Mutations in a minibinder designed against RecQ-mediated genome instability protein 2

The target is RecQ-mediated genome instability protein 2 from Gastropoda.

Target sequence: MSTLEQPSRKLFIGEIQEIFRAKPASAIEPLCVWLQGTVIKNNNNSSEIYIDDGTGIVQVLGNDKIPNCPRVHKGQYVMVIGIVMSGSSTPVVRTFKVQDLTSCVVMETMWTLEVIDQSLTCYQ

Starting binder sequence: MKLKEVDSVEDALEYLKKNFGDAPVGSFKPFFEIKGNLKSKAKNGNSKKVIKEILKEQIKNKKSQLKKAGISEERKKRLKKGIKFLKEILEII

The predicted pose of the binder on its target:
Amino acid sequence: MSTLEQPSRKLFIGEIQEIFRAKPASAIEPLCVWLQGTVIKNNNNSSEIYIDDGTGIVQVLGNDKIPNCPRVHKGQYVMVIGIVMSGSSTPVVRTFKVQDLTSCVVMETMWTLEVIDQSLTCYQ
Amino acid sequence: MKLKEVDSVEDALEYLKKNFGDAPVGSFKPFFEIKGNLKSKAKNGNSKKVIKEILKEQIKNKKSQLKKAGISEERKKRLKKGIKFLKEILEII
């Protein structure tokens, strides 16, 4: 399965560094990720968002460029789909979809299982 | 109803509604299918160990988030529900 033409990869934020450290720079393909977490900081009309899923913190850029740009606030639980731009100390993701999931308790509750389920499918 | 008693999609929807409130079910993979997939994969001893380690770590992370200063009552309630759910998953795998 190609990472470029597949559904986004569901990850815990803390796993992004490990994925990028394990690959040589010349072999890295764009990684499309699906992340979920709580907004802990929101700058500049949501153009820059930081989310925390308990395993790590990711910086999310480009939300202001999405048609019908969703406004998100500190404390909301959100889903972010995007491309990893940097996997080092604080991962950076350029997003093309952000969705507020605060009212969807089930989606937050199930997230751990969804990440585990997909990771076991992706391991050989 | 308890998580271990969930045997059908209808049971799963009822369990989720009673424990976590209404949700647009069509917006994520059915709960019943994921529960079954994890149980099936947990039949392999190495996979079972990995699944349990991840679940325990996530429970620890949620408990740690409960202790943070300034946490809202709504957020505490959601974290506690998440912890209870993950513990029930540990019991069935």
């Amino acid at each position: 399965m190609s990472t470029l033409e597949q559904p986004s990869r569901k990850l815990f934020i803390g796993e992004i560094q490990e994925i990028f450290r394990a690959k040589p720079a010349s072999a890295i393909e764009p990684l499309c990720v699906w992340l979920q977490g709580t907004v802990i900081k929101n700058n500049n009309n949501s153009s820059e968002i930081y989310i925390d899923d308990g395993t790590g913190i990711v910086q999310v850029l480009g939300n202001d460029k999405i048609p019908n740009c969703p406004r998100v606030h500190k404390g909301q639980y959100v889903m972010v789909i995007g491309i990893v731009m940097s996997g080092s100390s604080t991962p950076v993701v350029r997003t093309f979809k952000v969705q507020d999931l605060t009212s969807c308790v089930v989606m937050e509750t199930m997230w751990t299982l969804e990440v585990i389920d997909q990771s076991l499918t992706c391991y050989q | 109803m308890k998580l271990k008693e969930v045997d059908s999609v209808e049971d799963a929807l009822e369990y989720l509604k009673k424990n976590f409130g209404d949700a647009p079910v069509g917006s994520f993979k059915p709960f019943f299918e994921i529960k079954g997939n994890l149980k099936s994969k947990a039949k392999n001893g190495n996979s079972k160990k990995v699944i349990k380690e991840i679940l325990k770590e996530q429970i620890k992370n949620k408990k740690s988030q409960l202790k943070k200063a300034g946490i809202s009552e709504e957020r505490k309630k959601r974290l506690k529900k998440g912890i209870k759910f993950l513990k029930e998953i540990l019991e069935i795998i």

All structures and outcomes here are computed predictions, untested by experiment.

Mutant 1. For K41->R/Q58->R, the prediction is a large setback relative to the template, the best design so far (here, the starting binder). Binder K41 originally rests against target L120, and binder Q58 against target F12 and T112. The mutant docks differently, with R41 forming a salt bridge to target E108 and R58 another to E114. These charge pairs apparently do not compensate for the original packing.

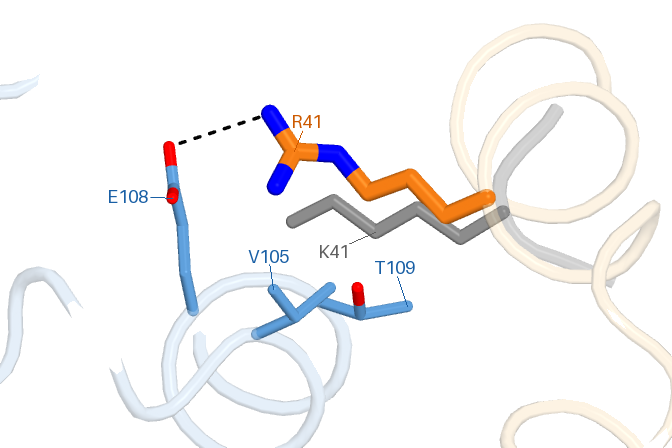
K41->R, with the old binder laid onto the new pose, the old side chain gray, the new one orange, and target V105, E108 and T109 blue. Dashes in these pictures mark polar contacts in a single prediction; only those that persist from model to model count as bonds in the text.

Mutant 2. After F31->W, the binder is predicted to bind more loosely. Both rings meet target M110 from binder helix 2, so the larger indole gains no new partner. The contacts alone do not explain the loss.

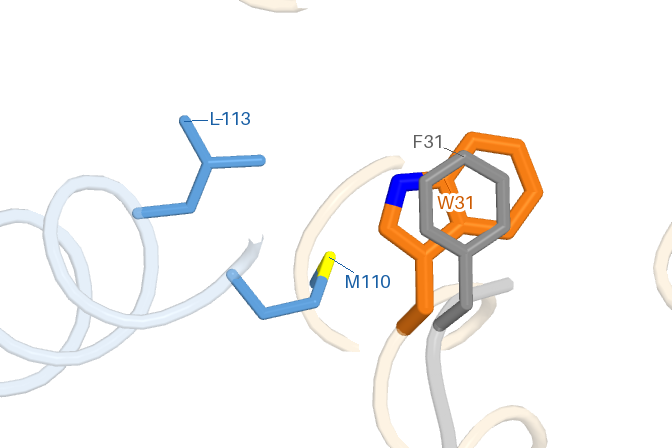
F31->W beside target M110 and L113.

Mutant 3. As far as predicted binding goes, K41->M is beneficial. In binder helix 2, methionine keeps lysine's contact with target L120 and also reaches T121. A flexible, uncharged chain probably suits the leucine surface better than one ending in a charge. This mutant becomes the template.

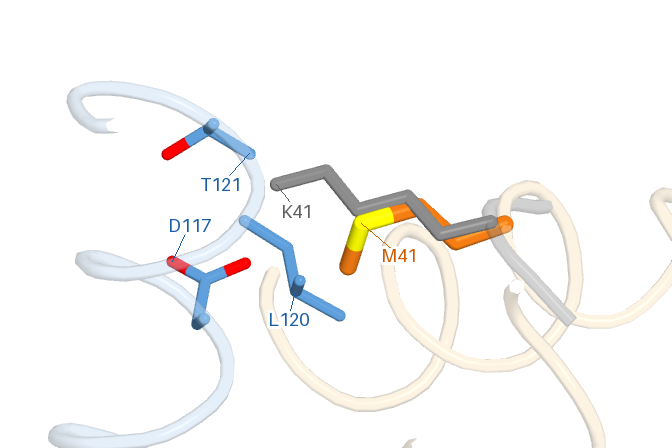
K41->M with target D117, L120 and T121.

Mutant 4. The binder is altered by M41->E/Q58->M, and its modelled grip is greatly loosened. No reliable docking emerges, so the new side chains cannot be assigned contacts. Glutamate brings a charge back beside target L120, while methionine removes the amide near target F12 and T112. Either could be responsible.

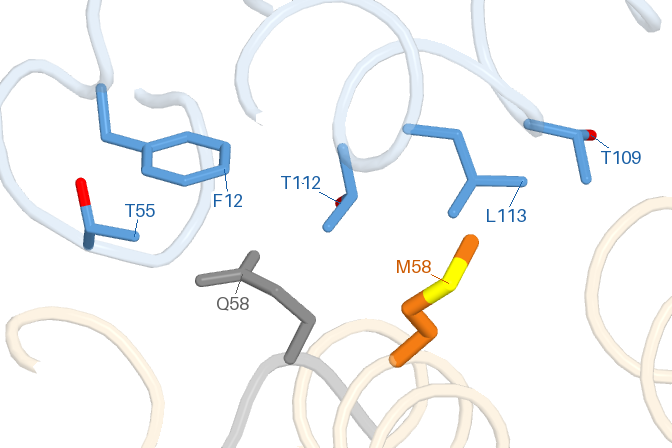
Q58->M among target F12, T55, T109, T112 and L113.

Mutant 5. The predicted result of F31->V is a setback. Valine still touches target M110, but presumably covers less of it. With both a larger and a smaller replacement faring worse, phenylalanine seems the best fit of the three.

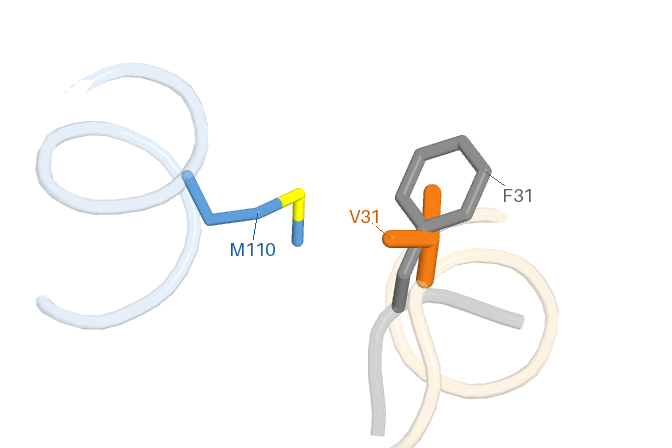
F31->V next to target M110.

Mutant 6. After I54->L/R78->K, binding is expected to be weaker. In binder helix 3, L54 retains target I116 but loses F12. In helix 4, K78 preserves the hydrogen bond to the backbone of target T102 but loses the salt bridge to E108. Arginine's broad guanidinium group may be better at serving both partners, although the two losses cannot be weighed separately.

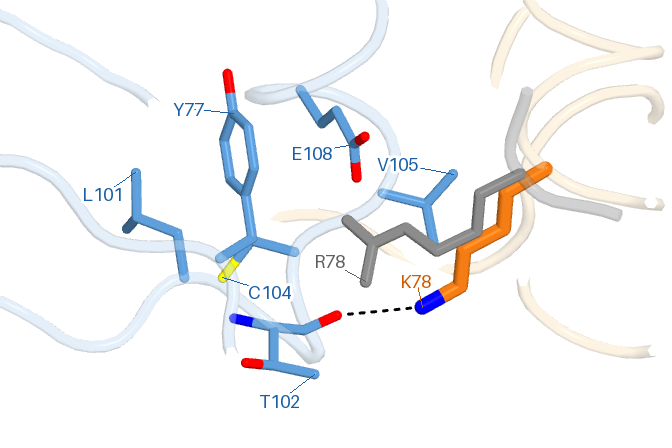
R78->K near target T102, V105 and E108.

Mutant 7. For computed binding, F20->T/L38->F is strongly detrimental. Binder F20, in helix 1, covers target V105 and T109, whereas the small T20 meets target K97 in a shifted pose. Binder F38 extends from target L113 to I116 and D117, and binder L16 leaves target V106 for W34 and M79. Losing one ring and adding another elsewhere probably unseats the binder.

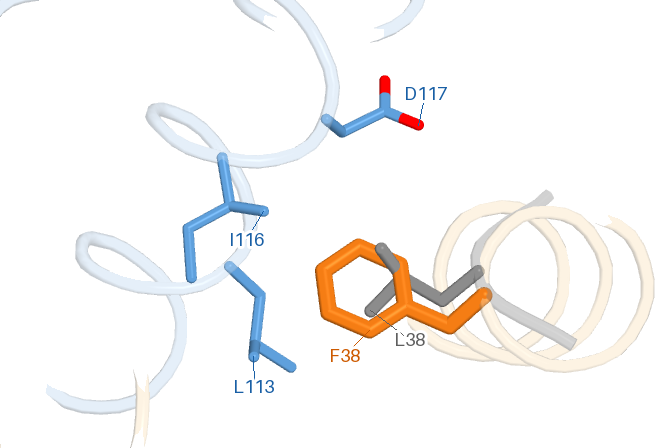
L38->F against target L113, I116 and D117.

Mutant 8. With N61->A/I89->R, the predicted hold on the target is much weaker. The binder can no longer be placed with confidence. Its N61 only grazes target G54 and T55 in the template, while its I89 lies against target L113. A charge introduced at this hydrophobic contact is the likelier cause, though it is not tested alone.

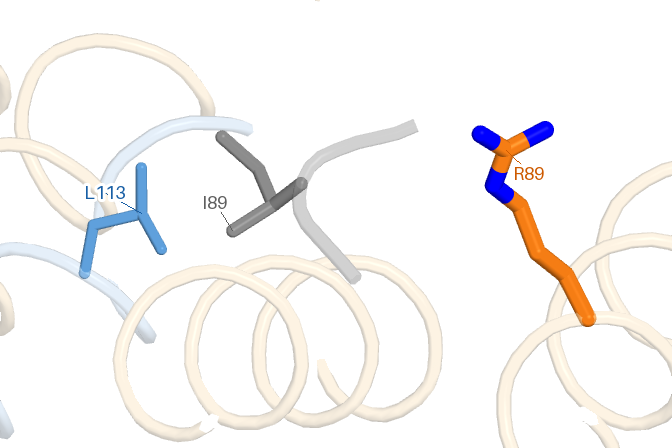
I89->R near target L113, with the mutant laid onto the template's pose.

Mutant 9. In the prediction, L55->Y/N61->Q is a setback. Binder Y55 adds target L113 to its contact with I116, and binder Q61 settles against target T55. However, binder L38 loses L113, suggesting that the bulky tyrosine displaces a neighbor from that surface.

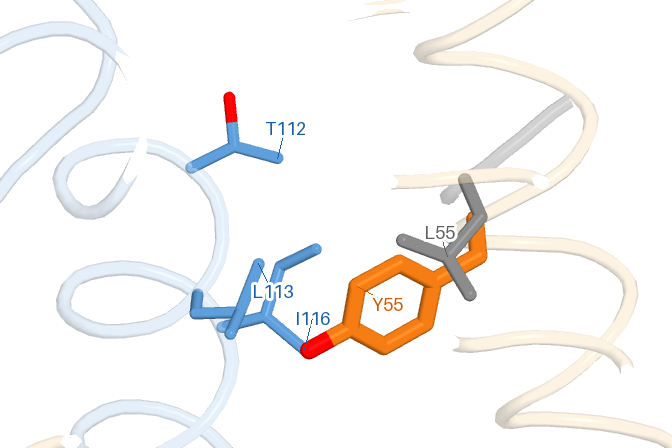
L55->Y with target T112, L113 and I116.

Mutant 10. After N61->L/K80->E, the binder is predicted to bind far more loosely. L61 sits more fully against the target loop at G54 and T55, and binder position 80 has no persistent target partner before or after. Elsewhere, binder F20 loses target V105. These modest changes do not readily explain so large a decline.

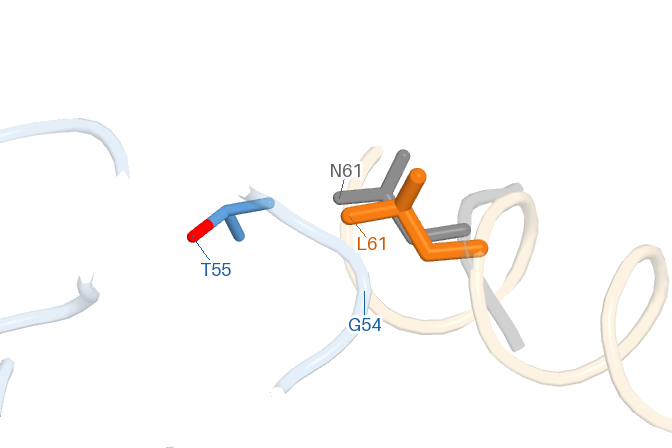
N61->L beside target G54 and T55.

Mutant 11. In terms of predicted affinity, L55->I/I89->M is beneficial. Binder I55 only brushes target L113 and I116, where leucine leaned on I116, and binder M89 maintains the contact with L113. Binder L38 additionally reaches target D117. Both mutations preserve hydrophobic character and may let neighboring side chains settle better, but neither can be credited alone. Both are carried into the template.

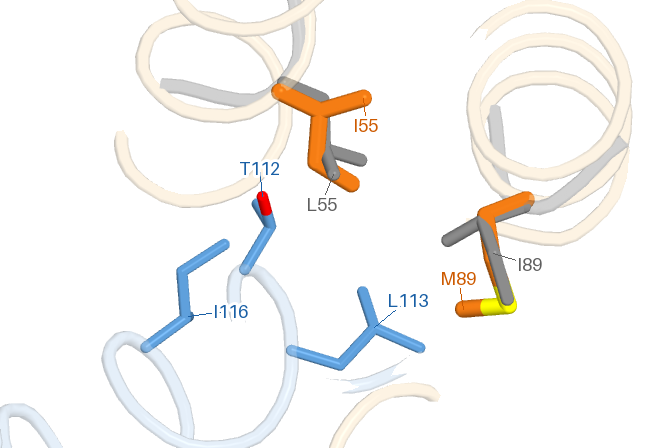
L55->I/I89->M with target T112, L113 and I116.

Mutant 12. The binder receives I34->F/I55->A, and its computed grip is greatly loosened. The docking becomes too uncertain to describe. In the template, binder I34 fits among target M110, L113, E114 and D117, where a rigid ring may lack room. Alanine at binder position 55 could also leave a gap in the hydrophobic packing.

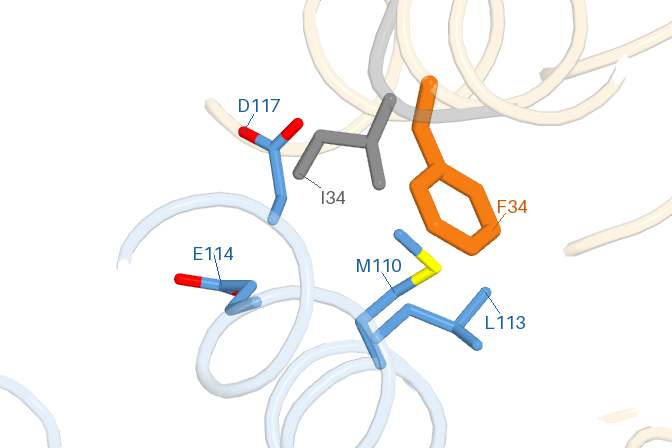
I34->F among target M110, L113, E114 and D117, with the mutant laid onto the template's pose.

Mutant 13. The predicted outcome of L16->Y/R78->F is a large setback. Binder Y16 adds target M110 to its contact with V106. F78 keeps target V105 but, lacking a polar tip, loses the T102 hydrogen bond and the E108 salt bridge. The pose shifts and binder K68 parts from target D52. New salt bridges from binder K29 and K62 to target D117 and E108, respectively, apparently fail to compensate.

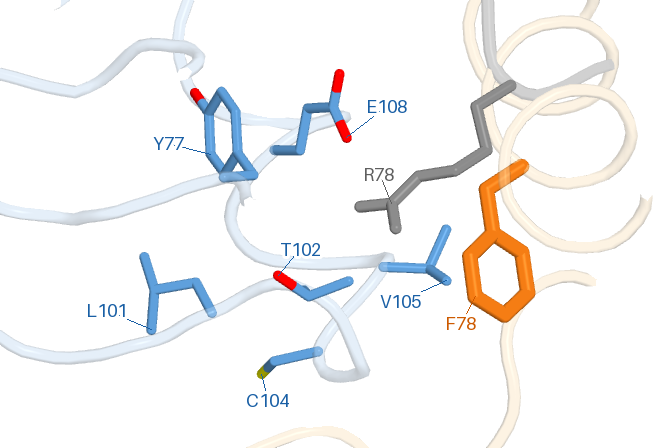
R78->F near target T102, V105 and E108.

Mutant 14. After L86->Y, binding is expected to be much weaker. Leucine in binder helix 4 lies against target T112, whereas tyrosine hydrogen-bonds to target D117 in a different binding arrangement. The larger, polar-tipped ring probably cannot be accommodated in the original one.

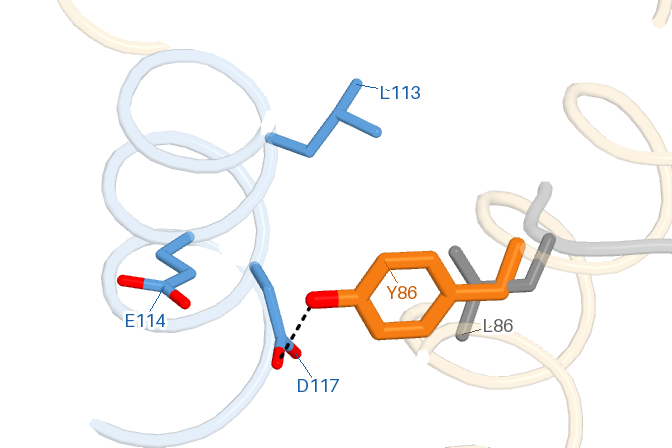
L86->Y with target L113, E114 and D117, the old binder laid onto the new pose.

Mutant 15. As regards modelled binding, N61->L/R78->Y is strongly detrimental. Binder L61 touches target G54, as asparagine does. Y78 retains only target V105, its hydroxyl replacing neither of arginine's links to T102 and E108, and binder K68 again loses target D52. Every replacement of R78 so far forfeits E108 and fares worse, which suggests that this link matters, though each comes with a second mutation.

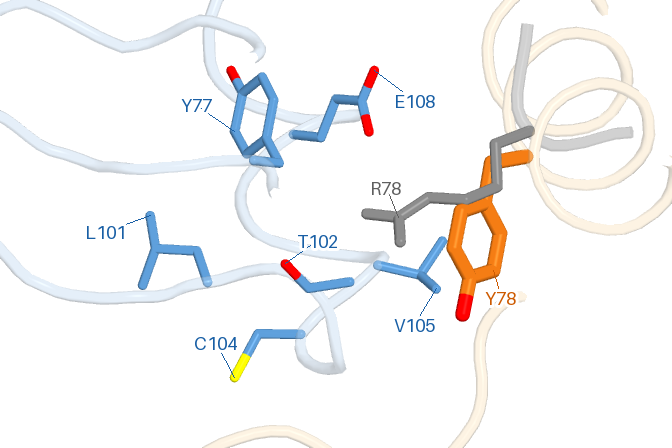
R78->Y near target T102, V105 and E108.

Mutant 16. The binder is changed by L86->K, and its predicted hold is severely weakened. The leucine contact with target T112 gives way to no dependable docking at all. Together with the tyrosine result, this suggests that the site needs a moderately sized, nonpolar side chain.

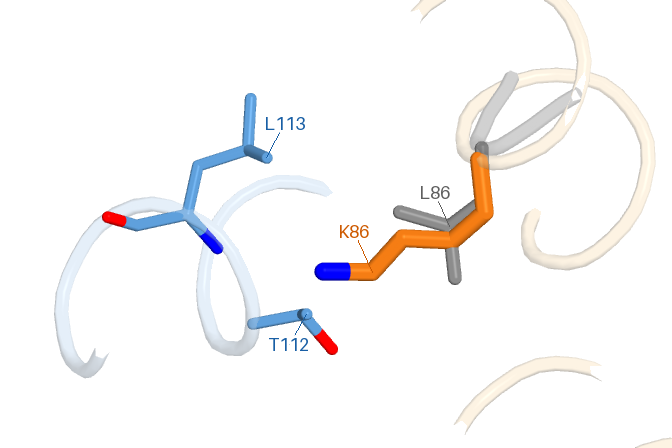
L86->K by target T112 and L113, with the mutant laid onto the template's pose.

Mutant 17. The prediction for L13->E/P30->S is an improvement. Binder position 13, in helix 1, has no lasting target contact in either form, while S30 newly skims target M110. Binder F20 gains target V106, and binder I34 loses M110. These small exchanges do not clearly explain the gain, though removing a proline may ease the geometry of binder helix 2. The template takes both mutations.

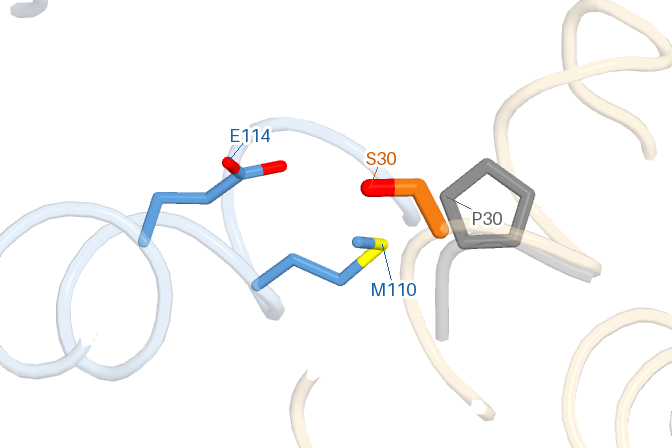
P30->S near target M110 and E114.

Mutant 18. After S27->W/Q65->L, the binder is predicted to bind far less tightly. Where binder S27 lightly meets target M107 and M110, tryptophan spreads over both, plus V106 and E114. Binder L16 and F20 both lose V106, perhaps crowded out by the indole. Binder L65 also gives up glutamine's contact with target G54, while binder R75 gains a hydrogen bond to target T38. The template is kept.

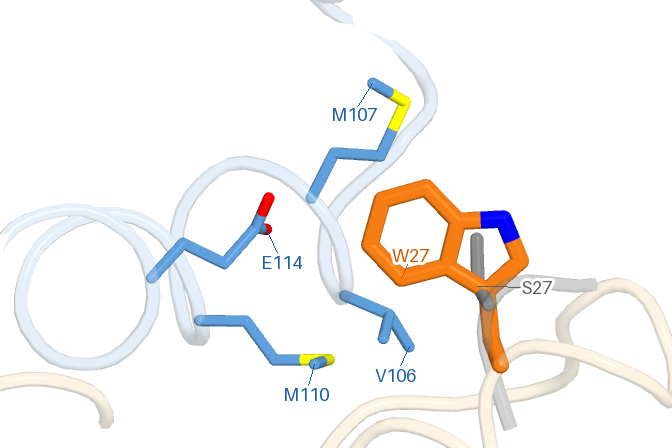
S27->W against target V106, M107, M110 and E114.

The best design is mutant 17, carrying L13->E/P30->S/K41->M/L55->I/I89->M. It is predicted to bind far better than the starting binder, with a confidently modelled interface.

Final binder sequence: MKLKEVDSVEDAEEYLKKNFGDAPVGSFKSFFEIKGNLKSMAKNGNSKKVIKEIIKEQIKNKKSQLKKAGISEERKKRLKKGIKFLKEMLEII

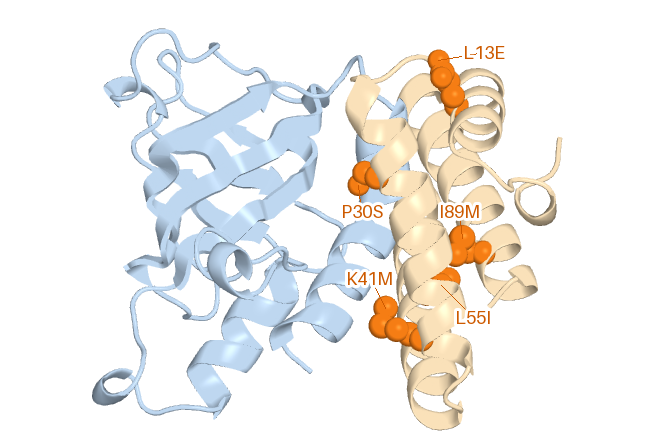
The final complex, with the target pale blue, the binder pale orange and side chains that differ from the start as orange spheres.

The predictions favor hydrophobic coverage of the target helix from V105 to T121. At its start, binder L16, F20 and A23 cover target V106, with F20 also reaching V105 and T109. Binder F31 meets target M110, where phenylalanine outperforms tryptophan and valine. Binder I34, L38, F85 and M89 surround target L113, and L86 lies against T112. Further along, binder I54 and I55 cover target I116, and I51 and M41 cover L120, with methionine the preferred residue tried at position 41.

The favored designs also keep a polar border. Binder R78 links the backbone of target T102 to E108, R75 also pairs with E108, K68 pairs with target D52, and N37 hydrogen-bonds to target D117. Binder Q58 lies against target F12 and T112, and Q65 against G54.

The predictions disfavor charge at binder positions 41 and 86, and probably 89, along with replacement of R78 or Q58. They also disfavor new aromatic bulk at positions 27, 34, 38, 55 and 86. Apart from positions 31, 41 and 86, these preferences rest on paired mutations and are less certain. Throughout, extra contacts at one side chain tend not to help when established ones are lost.